Side-chain chemistry at the interface of a minibinder and an anti-sigma factor antagonist

A glycine sits within one helix of the target site, a position with no side chain among polar, hydrophobic and positively charged neighbors. The target is an anti-sigma factor antagonist from Actinomycetes, and the binder is a three-helix minibinder of 71 residues. All structures, and all gains or losses in binding, are computed rather than measured.

Target sequence: MISMLDPRHVGPHTVVEVAGEIDVTSAPALRDALLGLLNRGAESLVVDLRAVTVIDSTGAGSLLRVFHRQSLLGGAVHFVADQPAVLNVFHVMQLTGRLHVTPSVSAVEACCPTLSTSMNLGQRRLATS

Starting binder sequence: SLTPARRALFLRILRTPPYFLAELDSVRELDRGHRVMESIVRQFEGDPAEAEAQRLRARIIAAYRARRRAL

This is the structural model for those sequences.
Amino acid sequence: MISMLDPRHVGPHTVVEVAGEIDVTSAPALRDALLGLLNRGAESLVVDLRAVTVIDSTGAGSLLRVFHRQSLLGGAVHFVADQPAVLNVFHVMQLTGRLHVTPSVSAVEACCPTLSTSMNLGQRRLATS
Amino acid sequence: SLTPARRALFLRILRTPPYFLAELDSVRELDRGHRVMESIVRQFEGDPAEAEAQRLRARIIAAYRARRRAL
């Protein structure tokens, strides 16, 4: 079971809170809802995953698709997660740095482009697709 | 060699790659995703679940080849 709260607007960001399990049965609907927000002009999307209890590779793939779509549109997507059940999946799948995963919404707001706030690495790993 | 928790996590990730790989829309991303899956499978060398990981690997390879052909 998955739920998605109505989008909120916080400054330039469209914030969507997601709860429940992201798996083969729920990921397509979540992906399509998020893509719809991008198509309606959400230039900065924040997907808050802190109430997600389970994610599998299907779910991670759907979020990666949303991320890539927004990159093609010239916008930004940030993912907020702080629980091991989600962070471990992102880590094992080598997605943590690619999806711009941060522990809180305020970390996104403080930086806007969260890529280099306190950790400017100079040679940040970039997606090549 | 894997803890029971890590074994369960890795097997859960390995069970749905056909859907994960289908979300990847370039050869570069697909090859990267496939390499990630292979690295997870390698963690099962010597593990009691090695045979299951190898069966899942076979399905991953089939899905990878089908997706690569479609791209």
């Amino acid at each position: 079971m998955i739920s998605m709260l109505d989008p909120r607007h916080v400054g330039p960001h469209t914030v969507v809170e997601v709860a429940g399990e992201i798996d083969v049965t729920s990921a397509p609907a979540l992906r399509d809802a998020l893509l719809g927000l991008l198509n309606r002009g959400a230039e900065s999307l924040v997907v808050d995953l802190r109430a997600v209890t389970v994610i599998d590779s299907t779910g991670a793939g759907s979020l990666l698709r949303v991320f890539h779509r927004q990159s093609l549109l010239g916008g930004a997507v940030h993912f907020v997660a702080d629980q091991p059940a989600v962070l471990n999946v992102f880590h094992v799948m080598q997605l943590t740095g690619r999806l711009h995963v941060t522990p809180s919404v305020s970390a996104v707001e403080a930086c806007c482009p969260t890529l280099s706030t306190s950790m400017n690495l100079g040679q940040r790993r970039l997606a090549t697709s | 060699s894997l803890t029971p928790a890590r074994r369960a996590l890795f097997l859960r990730i390995l069970r749905t790659p056909p859907y994960f790989l289908a979300e990847l829309d370039s050869v570069r991303e697909l090859d990267r995703g496939h390499r990630v899956m292979e690295s997870i499978v390698r963690q099962f060398e010597g593990d009691p679940a090695e045979a299951e990981a190898q069966r899942l690997r076979a399905r991953i390879i089939a899905a990878y080849r089908a997706r690569r052909r479609a791209l």

In the starting model, the binder's first helix lays F20 and E23 over that glycine, G61, while binder F10 and I13 meet target V92. The second helix reaches target H68, V92, M93, Q94 and R98. Each round mutates the best design so far, called the reference.

Round 1 tests R32L, and the predicted effect on binding is unfavorable. Binder R32, in the second helix, lies against target R98 despite their shared positive charge. Leucine removes the repulsion but hardly reaches R98, suggesting that the lost contact outweighs the electrostatic relief. The starting design remains the reference.

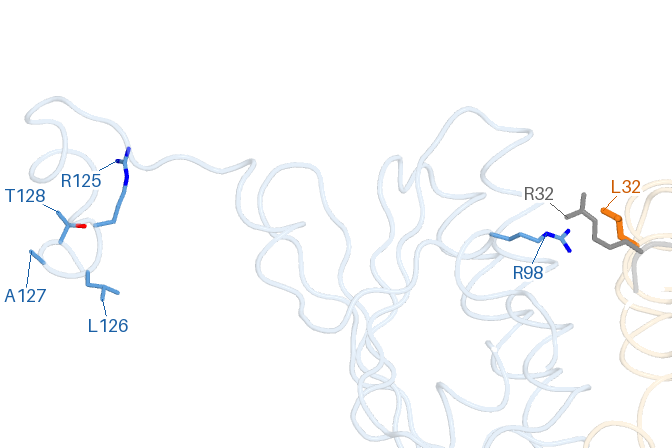
R32L near target R98, with the old side chain in gray, the new one in orange and target residues in blue. Throughout, dashed lines are the polar contacts of just the one model drawn; the text counts only contacts that most of the models share.

Round 2 evaluates E23W, which is predicted to bind far more weakly than the reference. Binder E23 rests on target R31, G61 and S62 and forms salt bridges with R31 and R65. The variant cannot be placed reliably on the target, plausibly because tryptophan brings great bulk and no complementary charge. It is discarded.

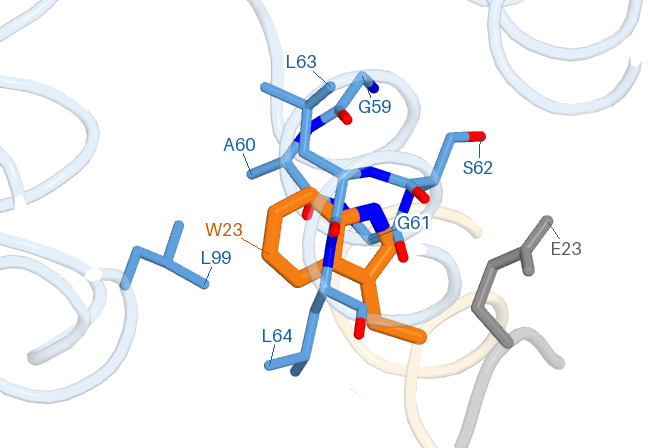
E23W laid onto the earlier design's pose, near target G61, S62 and L64.

In round 3, S26T/R28E makes the modelled interaction stronger than that of the reference. Neither binder position, 26 in a loop or 28 in the second helix, holds a persistent target contact before or after. Binder T16 gains a backbone hydrogen bond to target S57, so the benefit may be indirect, and it cannot be assigned to either mutation. Both are carried into the new reference.

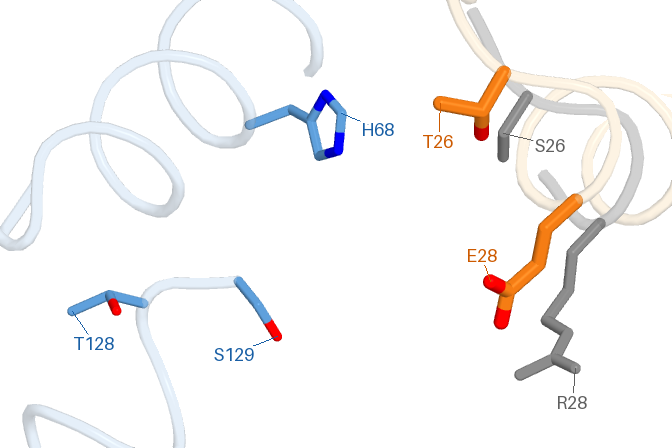
S26T/R28E with target H68, T128 and S129.

With E29K installed in round 4, the design is expected to be a far inferior binder. Binder E29, in the second helix, forms a salt bridge with target R98. Lysine would turn that attraction into repulsion, which may be why no dependable binding arrangement emerges. The glutamate stays.

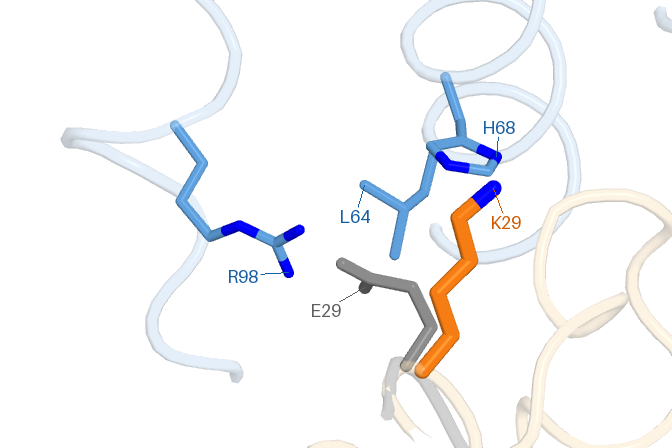
E29K laid onto the earlier design's pose, beside target L64, H68 and R98.

When E29L is introduced in round 5, predicted binding is greatly weakened. Leucine settles against target H68, but the bridge to R98 disappears, along with binder R32's contact with R98 and binder T16's backbone hydrogen bond to target S57. Since neutral and positive replacements both fare badly, the negative charge itself appears to matter, and E29 is again kept.

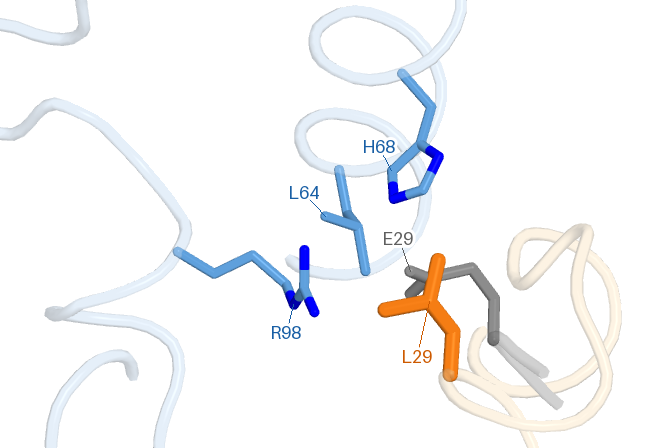
E29L beside target L64, H68 and R98.

Round 6 pairs F20Y/V36L, and the prediction is unfavorable. Tyrosine preserves binder F20's contacts with target S57, G61 and M93, while leucine, in the second helix, preserves those of binder V36 with target M93 and Q94. The unchanged contacts do not explain the decline, and neither mutation is retained.

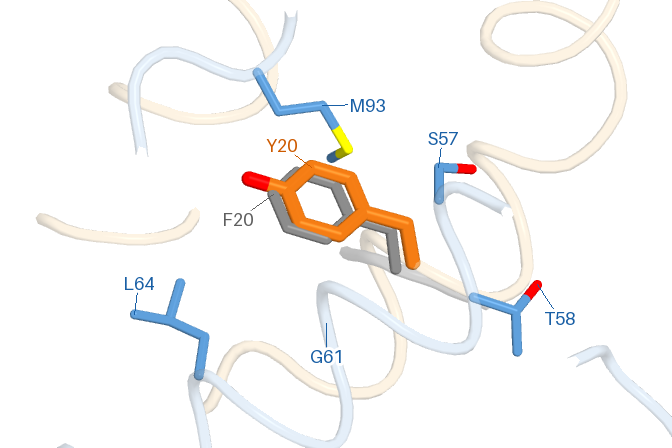
F20Y among target S57, T58, G61, L64 and M93.

Round 7 evaluates H34R, and this binder is computed to bind more weakly than the reference. Position 34 lies in the binder's second helix, where neither histidine nor arginine engages the target consistently, so the contacts offer no explanation. Histidine stays.

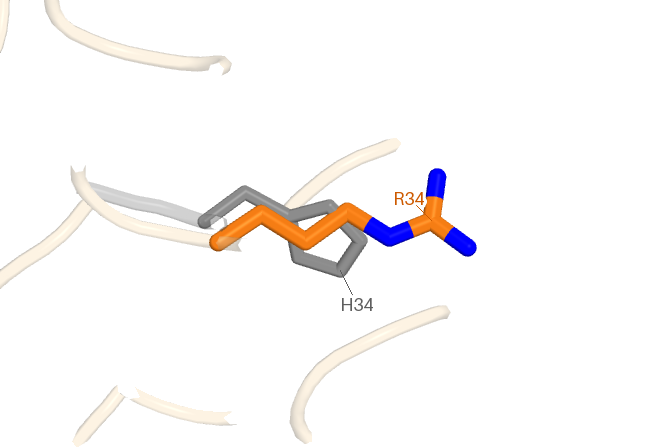
H34R, with no target residue close enough to be drawn.

In round 8, E23A/V36I makes the predicted interaction much weaker. Alanine only grazes target G61 and R65, giving up both salt bridges and the hydrogen bond that the reference glutamate makes to target S62. Isoleucine still meets target M93 and Q94. The contacts point toward binder position 23, although the two effects are not separated, and the pair is dropped.

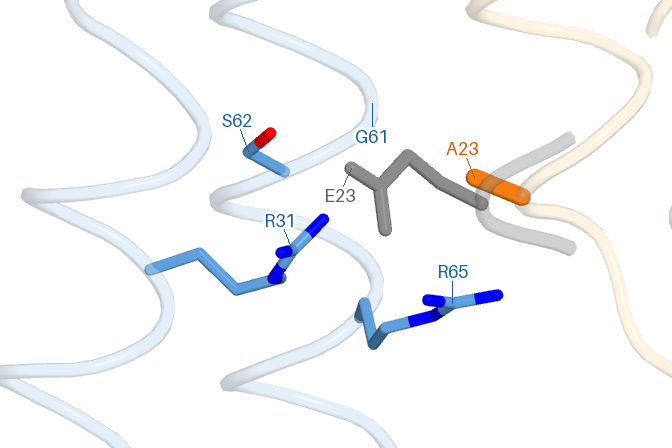
E23A facing target R31, G61, S62 and R65.

With F10L/V36G installed in round 9, the design is predicted to be a much poorer binder. In the reference, binder F10 covers target V92, and binder V36 sits against target M93 and Q94. The variant yields no trustworthy complex and is set aside. Both mutations remove hydrophobic surface, and glycine also tends to destabilize helices, so either or both could be responsible.

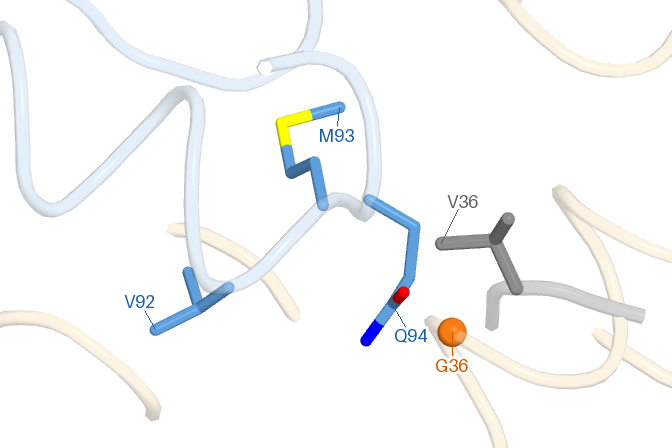
V36G near target V92, M93 and Q94.

When E23D/V36K enters the reference in round 10, computed binding is sharply weakened. The variant's position on the target is too uncertain for contacts to be read. Aspartate shortens the acid that reaches target R31 and R65, and lysine would put a charge beside the target's hydrophobic M93. Both are plausible costs, and neither mutation is kept.

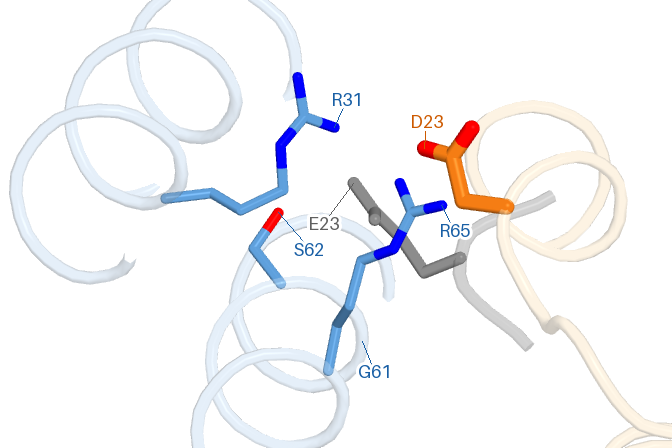
E23D laid onto the earlier design's pose, facing target R31, G61, S62 and R65.

Round 11 combines E23D/S39R, with an unfavorable predicted effect. Aspartate retains the bridges to target R31 and R65 and the hydrogen bond to S62, but loses glutamate's close packing. In the second helix, arginine trades binder S39's hydrogen bond to target Q94 for a glancing contact. Binder E29 gains a hydrogen bond to target H68, while binder T16 loses its backbone bond to S57. Charge alone may not suffice at position 23, though S39R confounds that reading. The reference stands.

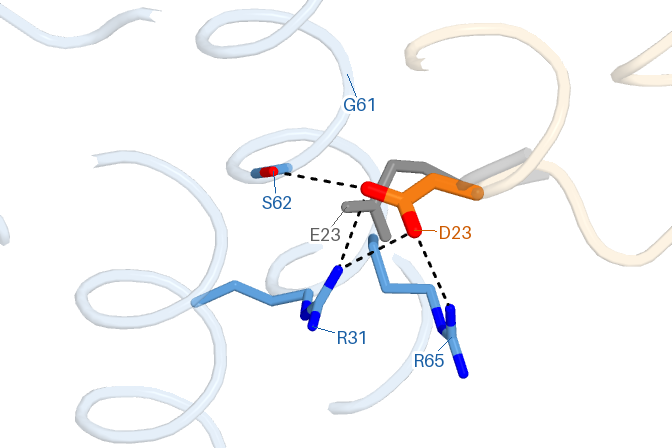
E23D with target R31, G61, S62 and R65.

Round 12 evaluates R12E, which is expected to bind far more weakly than the reference. Binder R12, in the first helix, donates a hydrogen bond to the backbone of target I55. Glutamate cannot do so and brings a negative charge close to target D56. The likely repulsion may spread its effects along the helix, since binder T16 loses its backbone bond to target S57 and binder E23 its packing against target R65. Arginine is retained.

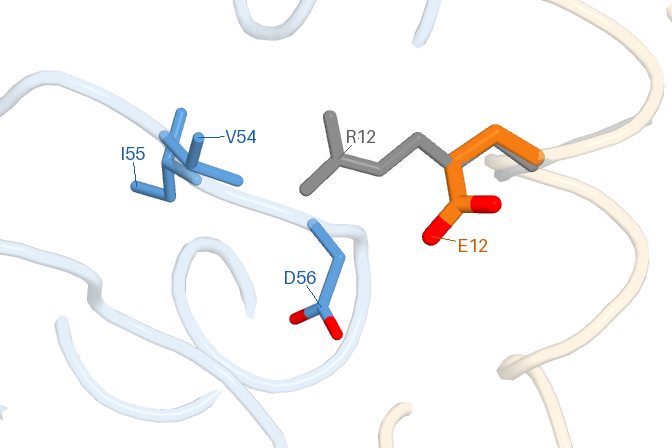
R12E beside target V54, I55 and D56.

In round 13, P17F makes the modelled interaction much stronger. Binder P17, within the first helix, only brushes target S57, whereas phenylalanine forms a backbone hydrogen bond with it and lies against target M93. Binder R12 and T16 now contact target D56, and T16 adds a hydrogen bond to the S57 backbone, although binder E23 loses its packing with target R31. Proline lacks an amide hydrogen and distorts helices, so the gain plausibly combines a better-seated backbone with new hydrophobic burial. This variant becomes the reference.

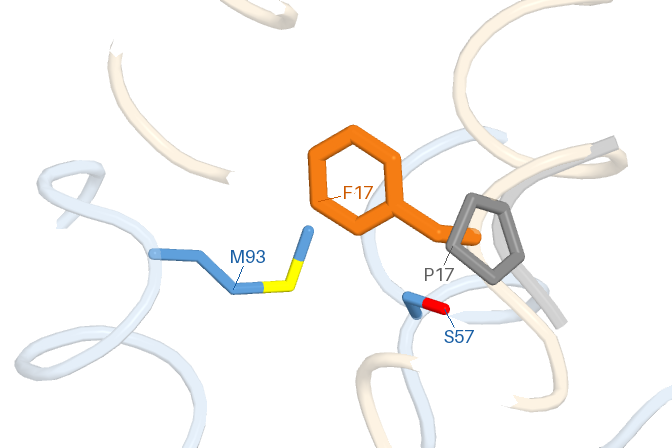
P17F with target S57 and M93.

With Y19H/A22Q installed in round 14, the design is predicted to be a roughly equivalent binder. Both positions lie in the first helix. Histidine covers target V24 and T58 as tyrosine does, suggesting that a smaller ring can serve. Glutamine turns alanine's marginal contact with target R65 into a backbone hydrogen bond, but the pair brings no net advantage and is not adopted.

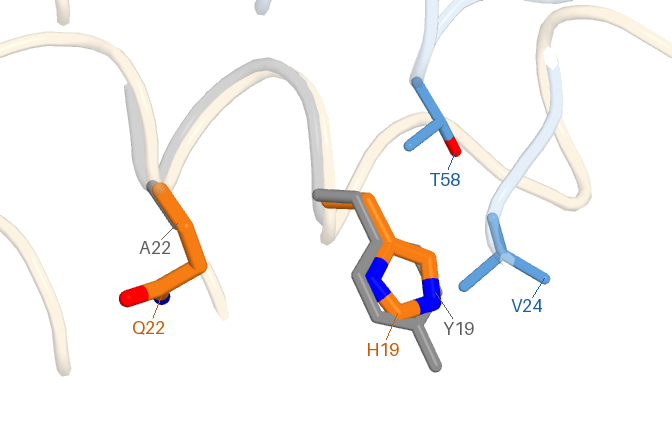
Y19H/A22Q with target V24 and T58.

When E23M/R32F is introduced in round 15, predicted binding is weakened. Methionine keeps the contacts with target G61 and S62 and a backbone hydrogen bond to R65, but cannot form salt bridges. Phenylalanine spreads across target Q94, L95 and R98, while binder E29 loses its bridge to R98. The added packing apparently fails to repay the lost charge pairing, and the reference is unchanged.

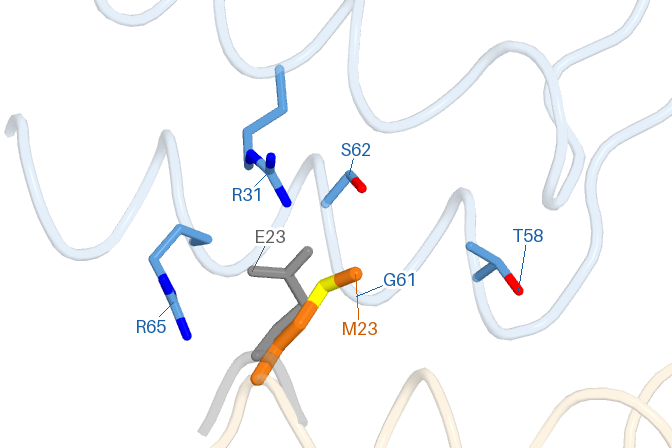
E23M among target R31, T58, G61, S62 and R65.

Round 16 tests F10K, with essentially no predicted effect. Lysine rests against target V92 as phenylalanine does, presumably through its methylene chain, so an aromatic ring seems dispensable here. Binder L9 gains contact with target N88, and binder R12 exchanges packing against target D56 for a hydrogen bond to the I55 backbone. The reference keeps F10.

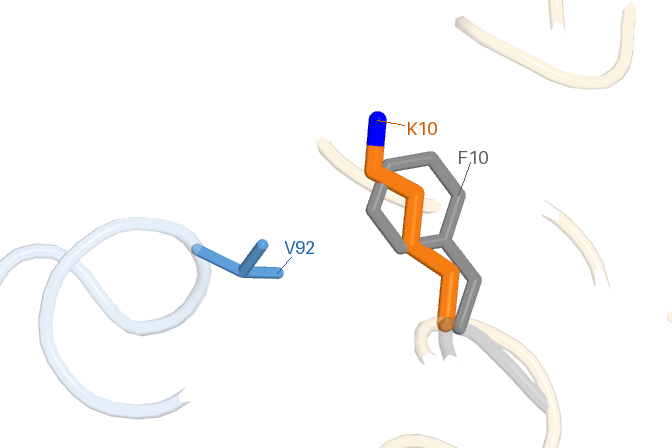
F10K beside target V92.

Round 17 evaluates F20A/R32Y, and this binder is computed to bind more weakly than the reference. Binder F20 spans target S57, G61, L64 and M93, of which alanine reaches only S57. Tyrosine maintains contact with target R98 and hydrogen-bonds to the Q94 backbone but, among several other shifts, binder E29 loses its salt bridge. The uncovered hydrophobic surface and the missing bridge may both contribute. Neither mutation is kept.

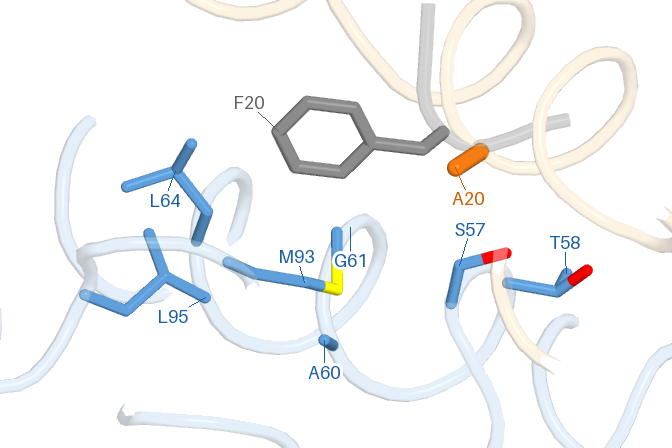
F20A near target S57, G61, L64 and M93.

In round 18, F20W makes the predicted interaction far weaker. Tryptophan meets the same target residues as phenylalanine, S57, G61, L64 and M93, so contacts alone do not account for the loss. The space over target G61 may fit a phenyl ring closely and accommodate the larger indole poorly. Phenylalanine stays.

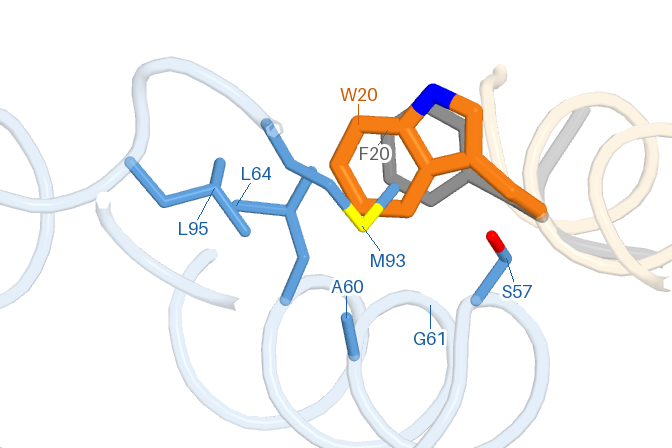
F20W among target S57, A60, G61, L64, M93 and L95.

With L9F installed in round 19, the design is expected to bind about as well as the reference. Binder L9, in the first helix, skims target N88, V89 and V92, and phenylalanine engages them more fully. Binder I13 loses its contact with V92, however, so one interaction may simply replace another. The mutation is not carried forward.

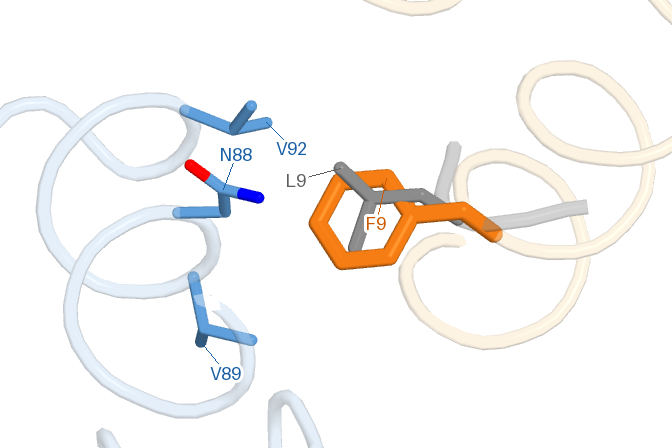
L9F beside target N88, V89 and V92.

The best design overall is that of round 13, which carries P17F/S26T/R28E. Its interface is modelled with confidence, and it is predicted to bind much more strongly than the starting design.

Final binder sequence: SLTPARRALFLRILRTFPYFLAELDTVEELDRGHRVMESIVRQFEGDPAEAEAQRLRARIIAAYRARRRAL

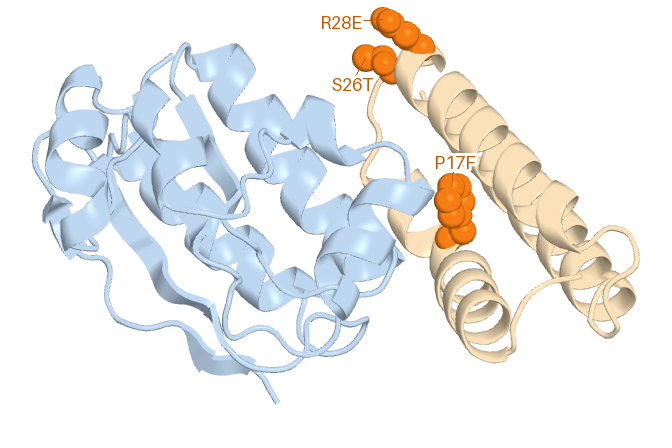
The whole final complex, with the target in pale blue, the binder in pale orange and the side chains that differ from the start as orange spheres.

The predictions favor a binder whose first helix runs closely along target D56 and S57, hydrogen-bonding to S57 through I13, T16 and F17. Binder I13, F17, F20 and V36 gather around target M93 as a hydrophobic center. Phenylalanine is strongly preferred to proline at binder position 17, and it is also the best residue tried at 20, over the target glycine. Every replacement of binder V36 accompanies a predicted loss, though always alongside another mutation, so valine is the cautious choice.

Around this center, the predictions favor complementary charges: glutamate at binder position 23 for target R31 and R65, glutamate at 29 for target R98, and arginine at 12 near target I55 and D56. Binder T26 and E28 help as a pair without steady contacts, R32 and H34 are best left in place, and positions 9, 10, 19 and 22 allow some variation. The changes to avoid in the binder are an acid at 12, tryptophan at 20, and any exchange of the glutamates at 23 and 29 for hydrophobic packing.